# Engineering a nanobody against Fe2+ transport system protein A

The target is Fe2+ transport system protein A from Methanosarcinaceae.

Target sequence: MTPPIPLAMVSEGTETKVAGINASRSLADRLKAMGFIEDCPIKVTRDHMGSLIVEISGCKYALGKGMASKILVRPIN

Starting nanobody, numbered sequentially: QVQLQESGGGLVQPGGSLRLSCAASGTILSLYNMGWYRQAPGKERELVASIRSDGTTFYAESVEGRFTISRDNVKNTLYLQMNSLKPEDTAMYYCRDYKHDSWGQGTQVTVSS

The two are predicted to dock like this:
């Protein structure tokens, strides 16, 4: 199975699902509480300058690219 | 079609340096996000470094401070400069184009103990 993709590397409009979080336990727990849970659909709606705008579970978040690099995803068919 | 070919691997002593190259055809590397991965025998392929089209770079903790990802837009080539090499860096190294989900065939890096 191919490695999942860092969310920071995903193009705008691509529909993906969370495959995992590559971060410290503290940060991983915080991201899970925000809804970044394995198999949840996630979409990059805007890639702008210093941050990514992502939509997960009907909520939009502005993520720094560093944080987005720690969220791993897989494309949805 | 996107075609990727890695080169620059070899045998090196601990503490040595190598620069890997990933030559691309069928795409313009500067337009896309790219990454370097490695796979040691019996292990899963793991992310080493990645670079966004805007130039932002990210590194695995195990290589941060020792490896540098970069690209040369004139030559349409992605690089991985590897310094202070350790035996645990021994692996087959692959480049990846995230947009097209394309991989090269890999180049072997062996760091002798």
């Amino acid at each position: 199975m191919t490695p999942p993709i860092p969310l920071a590397m995903v193009s705008e409009g691509t529909e993906t699902k969370v495959a995992g979080i590559n971060a410290s336990r503290s940060l991983a727990d915080r991201l899970k509480a925000m809804g970044f849970i394995e198999d949840c659909p996630i979409k990059v709606t805007r890639d702008h300058m210093g941050s990514l705008i992502v939509e997960i579970s009907g909520c939009k978040y502005a993520l720094g690219k560093g944080m987005a690099s720690k969220i791993l995803v897989r494309p949805i068919n | 079609q996107v075609q990727l070919q890695e080169s620059g691997g070899g045998l090196v002593q601990p503490g040595g340096s190598l620069r890997l190259s990933c030559a691309a055809s069928g795409t313009i590397l500067s337009l896309y996000n790219m990454g370097w991965y490695r796979q040691a025998p019996g292990k899963e392929r793991e992310l080493v470094a990645s670079i966004r089209s805007d130039g932002t770079t990210f590194y695995a903790e195990s290589v941060e401070g020792r490896f540098t990802i970069s690209r040369d837009n004139v030559k349409n080539t992605l690089y991985l400069q590897m310094n202070s090499l350790k035996p645990e860096d021994t692996a087959m190294y692959y480049c990846r184009d995230y947009k097209h989900d394309s991989w090269g065939q890999g180049t072997q890096v062996t760091v002798s103990s």

Every structure and outcome described here comes from computation rather than measurement.

## The CDRs around target M9

Round 1 makes the CDR1 swap N33A, after which the binder is predicted to hold the target more loosely than the starting design does. Binder N33 lies against target M9 and hydrogen-bonds to its backbone. An alanine side chain cannot form that bond, which may account for the loss, though the variant has no reliable model to confirm this. The starting design remains the incumbent, the best design so far and the parent of the next variant.

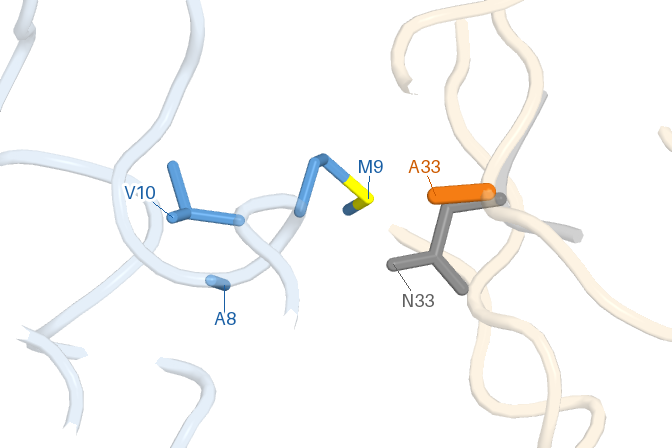
The N33A swap near target A8, M9 and V10, with the old side chain in gray, the new one in orange and target residues in blue. In every panel, a dashed line is a polar contact in that particular model; the discussion ignores those that don't recur across predictions.

Round 2 pairs R52N with F58Y in CDR2, and predicted binding is worse than the incumbent's. Binder N52 keeps arginine's hydrogen bond to the target A8 backbone and its contact with M9, but loses the salt bridge to target D47 and the packing against K65. Binder F58 covers target A8, M9, K65, G66 and S69, whereas Y58 touches P6 and S69 and hydrogen-bonds to N22. Elsewhere, binder Y37 gains a hydrogen bond to the target P4 backbone, and binder Y98 leaves target P6. The missing salt bridge is a plausible cost, but the two swaps cannot be judged separately. Neither is kept.

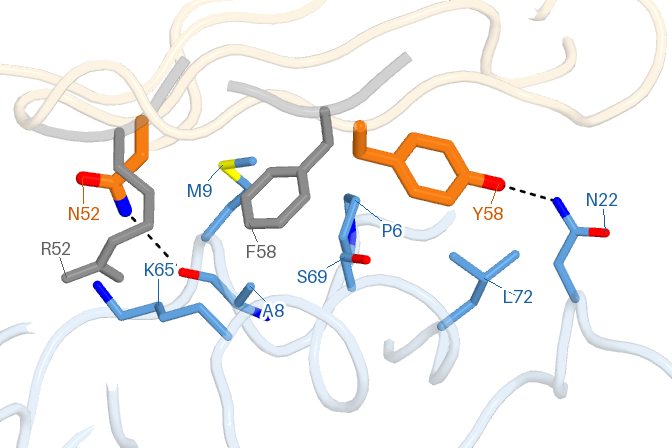
R52N and F58Y, shown with target residues including A8, M9, N22, K65 and S69.

Round 3 evaluates I51L in CDR2, and the result is modelled as about as tight a binder as the incumbent. Both side chains only graze target M9, so exchanging these similar hydrophobic residues probably changes little at the interface. I51 stays.

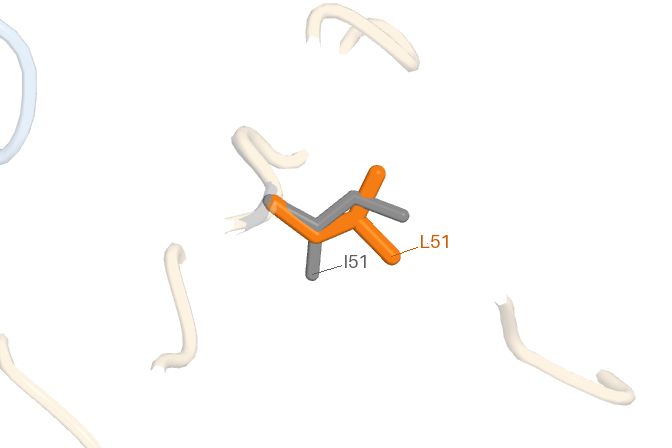
The I51L swap, with no target residue near enough to be drawn.

In round 4, the variant with F58Y and the CDR3 swap R96T is predicted to bind the target far worse. Binder R96 hydrogen-bonds to the backbone of target P3, a reach that threonine probably lacks, while tyrosine adds a hydroxyl to the closely packed ring of binder F58. The variant cannot be placed on the target with confidence, and either swap could be responsible. The incumbent stands.

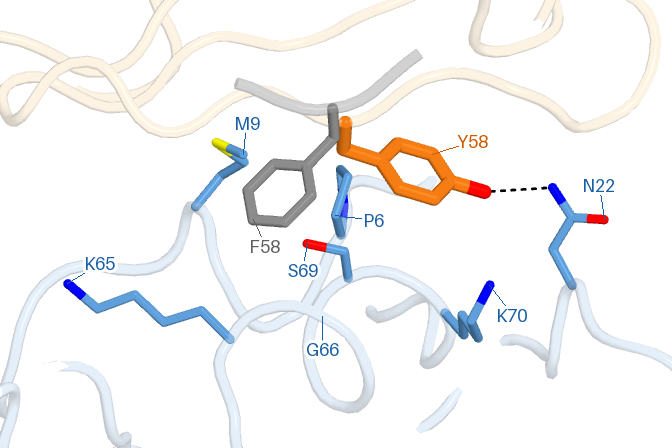
The F58Y swap amid target residues including P6, M9, K65, G66 and S69.

After round 5's CDR2 swap, S50H, the binder is expected to grip the target far more loosely than the incumbent does. The small binder S50 sits directly against target M9. An imidazole ring may be too bulky for that space, although there is no trustworthy structure in which to see a clash. Serine is retained.

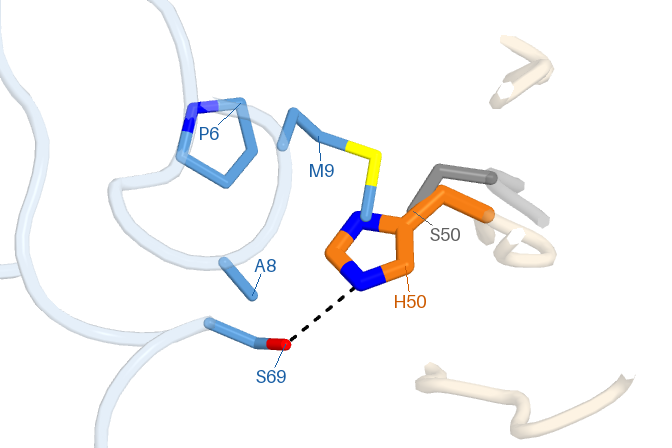
S50H beside target P6, A8, M9 and S69.

## CDR1, CDR2 and the target's helical surface

Round 6 combines N33A with T56W in CDR2, and computed binding is better than the incumbent's. Binder A33 still touches target M9 but gives up the backbone hydrogen bond. Where binder T56 hardly reaches target K65, the broad indole of W56 spreads over M9 and the helical residues K65, G66 and S69. Binder F58 meanwhile loses its contacts with target A8, M9 and K65.

Because N33A alone is unfavorable in round 1, the gain points to tryptophan, probably through its wider packing surface. Both swaps pass into the new incumbent.

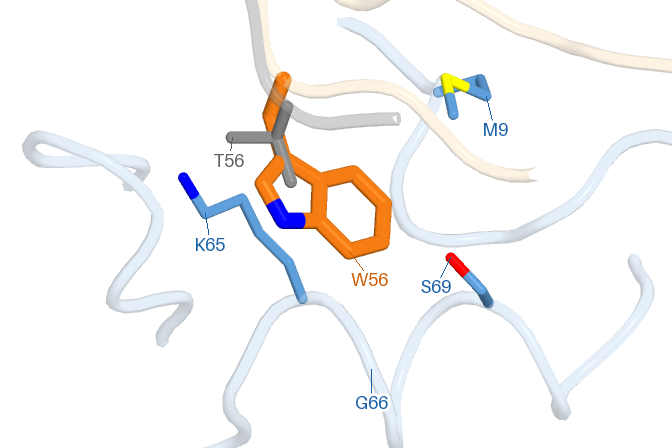
T56W with target M9, K65, G66 and S69.

Round 7 tests Y32W in CDR1 together with I51N, giving a far looser predicted binder than the incumbent. Binder W32 rests on target S11, which Y32 only brushes, and binder position 51 remains marginal to target M9. These contacts do not explain the drop. A polar asparagine might disturb the hydrophobic support beneath CDR2, but its effect is not isolated. Both swaps are discarded.

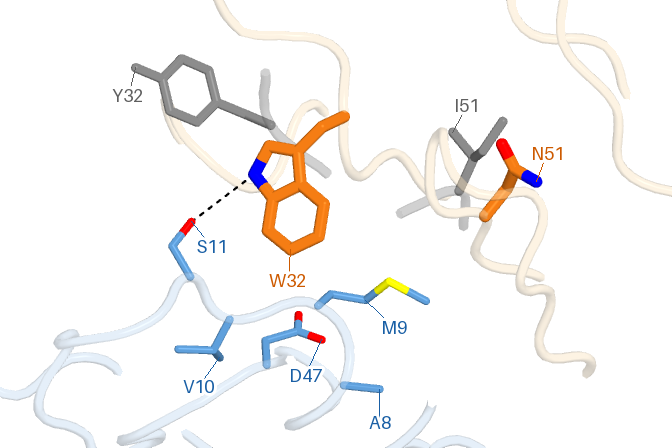
Y32W and I51N, shown with target A8, M9, V10, S11 and D47.

The F58M variant of round 8 is predicted to bind the target better. With W56 in place, binder F58 packs only against target S69, whereas M58 reaches P6 and M9 as well. A flexible, unbranched side chain seems to fit beside the tryptophan more easily than a rigid ring, which suggests revisiting a position once its neighbor has changed. This variant becomes the incumbent.

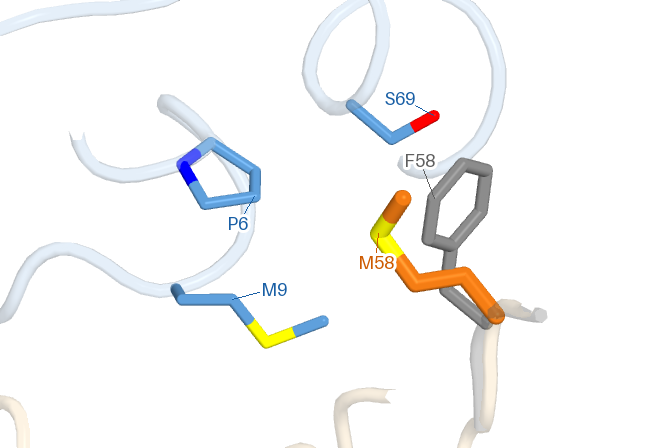
F58M beside target P6, M9 and S69.

After I51V in round 9, the modelled binder holds the target about as tightly as the incumbent does. Valine, like leucine and isoleucine, makes only glancing contact with target M9, and the position appears to accept any of these aliphatic residues. The swap is not carried forward.

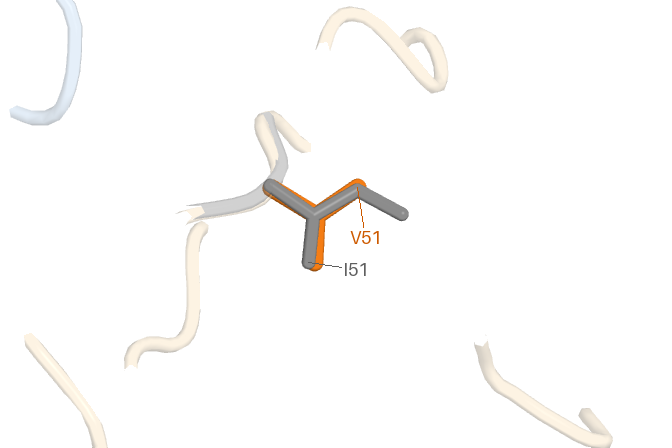
The I51V swap, with no target residue within drawing distance.

Round 10 introduces R52Q, and predicted binding is far worse than the incumbent's. Binder Q52 preserves the hydrogen bond to the target A8 backbone and the packing against M9 and K65, and even adds a hydrogen bond to K65. What disappears is the salt bridge to target D47. Asparagine loses the same interaction in round 2, so the likely requirement is a positive charge that can reach this aspartate. R52 stays.

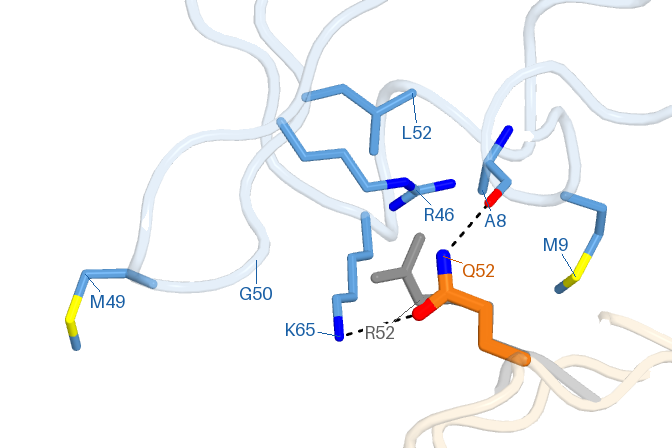
R52Q among target residues including A8, M9, M49 and K65.

## CDR3, CDR2 and the target's N-terminal segment

Round 11 examines R96W with Y98S, both in CDR3, and the result is computed to be a far looser binder than the incumbent. In the incumbent, R96 bonds to the backbone of target P3 and leans on I5, while binder Y98 covers target I5 and M9. Tryptophan lacks arginine's flexible hydrogen-bonding tip, and serine offers little packing surface. Either loss could matter, but no dependable model of the complex emerges. The pair is rejected.

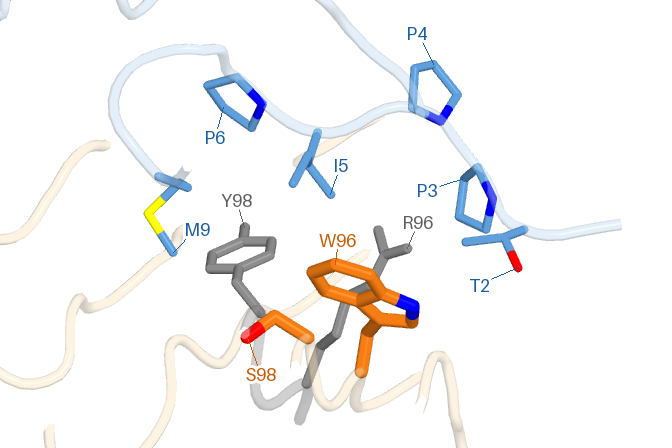
R96W and Y98S alongside target T2, P3, P4, I5, P6 and M9.

In round 12, the S50D variant is predicted to bind the target worse. Binder D50 touches target M9 as serine does, but the binder's framework residue L47 loses target P6, and binder M58 loses target M9. A carboxylate beside this hydrophobic patch probably unsettles the surrounding packing. The incumbent is unchanged.

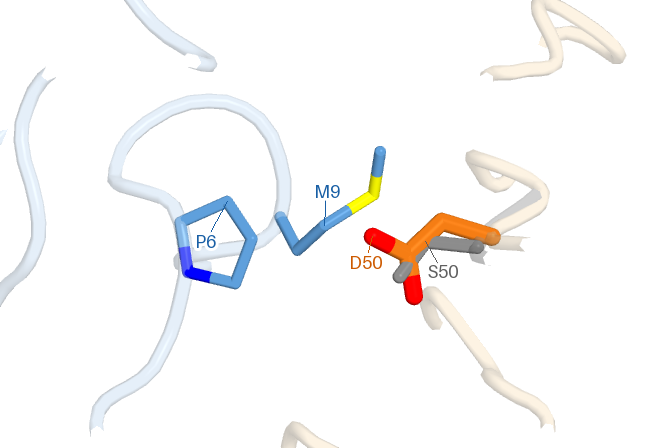
S50D next to target P6 and M9.

After S50L in round 13, the binder is expected to hold the target far more loosely than the incumbent does. Leucine might seem a natural partner for target M9, yet the variant yields no convincing bound arrangement. Histidine, aspartate and leucine differ in chemistry but are all larger than serine, so limited room is the simplest shared explanation. Binder S50 remains.

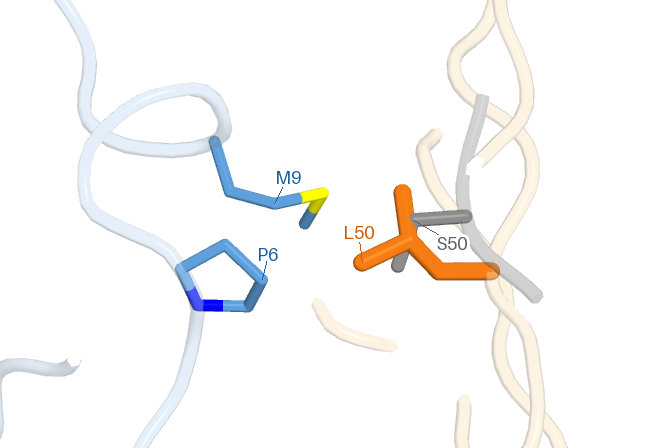
S50L next to target P6 and M9.

With Y98L in round 14, modelled binding is worse than the incumbent's. Binder L98 still meets target I5 and M9, and binder K99 gains contact with target S11, so the contacts alone do not account for the decline. The flat aromatic ring may cover the same residues more fully. Y98 is kept.

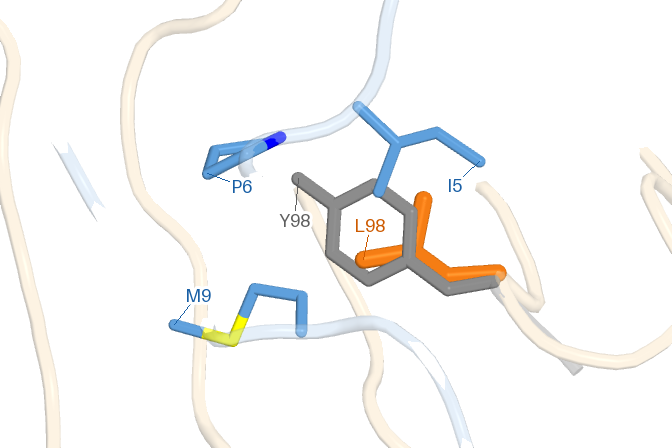
Y98L with target I5, P6 and M9.

## The surfaces at target K65 and S11

Round 15 evaluates W56D, which gives a far looser predicted binder than the incumbent. Binder D56 stays against target K65 and forms a salt bridge with it, but loses tryptophan's contacts with target M9, G66 and S69. Binder R52 also stops packing against target K65. The new charge pair apparently cannot replace broad surface coverage, perhaps because binder D54 already pairs with that lysine. W56 stays.

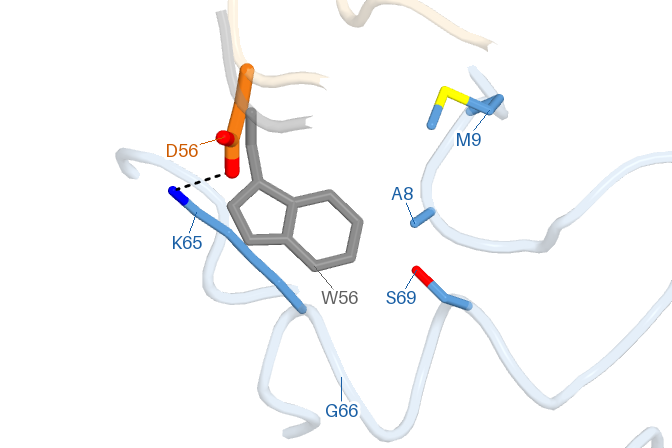
W56D with target A8, M9, K65, G66 and S69.

In round 16, the CDR3 variant K99Y is predicted to bind the target about as well as the incumbent. Binder Y99 settles against target S11, which lysine scarcely reaches, but this extra contact seems to add little. The swap is not adopted.

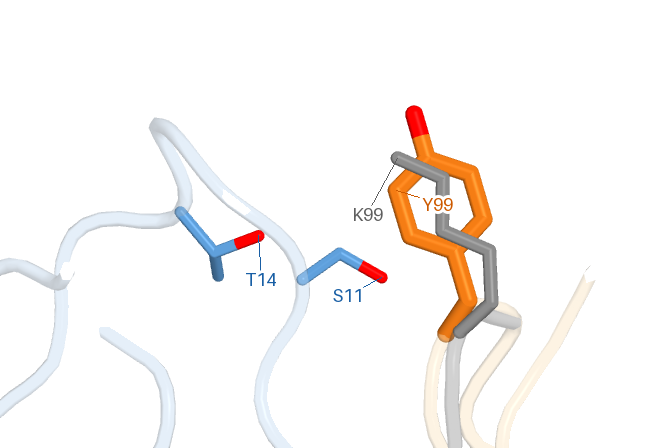
K99Y near target S11 and T14.

## The interface as a whole

The best design overall is the round 8 variant, carrying N33A, T56W and F58M. Its interface is modelled with confidence, and it is predicted to bind far better than the starting nanobody.

Final sequence: QVQLQESGGGLVQPGGSLRLSCAASGTILSLYAMGWYRQAPGKERELVASIRSDGWTMYAESVEGRFTISRDNVKNTLYLQMNSLKPEDTAMYYCRDYKHDSWGQGTQVTVSS

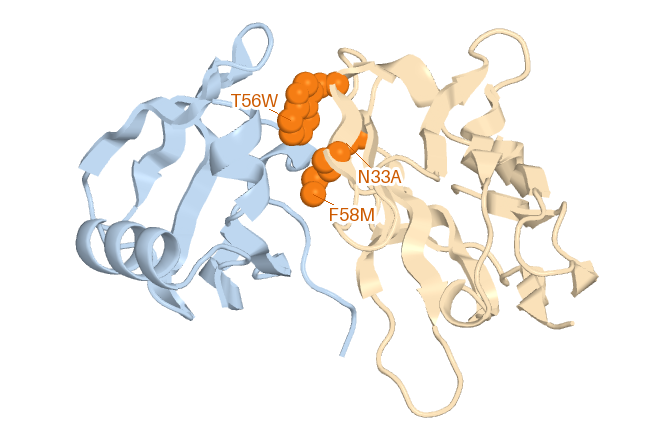
The final complex, with the target in pale blue, the binder in pale orange and the side chains that differ from the start as orange spheres.

The predictions favor a binder that encloses target M9 and extends across the helix bearing K65, G66 and S69. CDR2 does much of this work, with a large aromatic at position 56, a flexible methionine at 58 and a small serine at 50. It also supplies the charge pairs: binder R52 with target D47, and the untested binder D54 with target K65. In CDR1, alanine at 33 is accepted alongside W56 but has no demonstrated benefit of its own.

Along the target's N-terminal segment, the models favor an aromatic residue at binder position 98 and keeping R96, although that arginine is only ever changed in pairs. The binder's framework residues Y37, R45, L47 and W103, none of them varied, contact the prolines of this segment.

Added packing at target S11 and aliphatic exchanges at binder position 51 bring no evident gain. In the binder, the predictions argue against enlarging position 50, removing the positive charge at 52, or trading the broad packing at 56 for another salt bridge.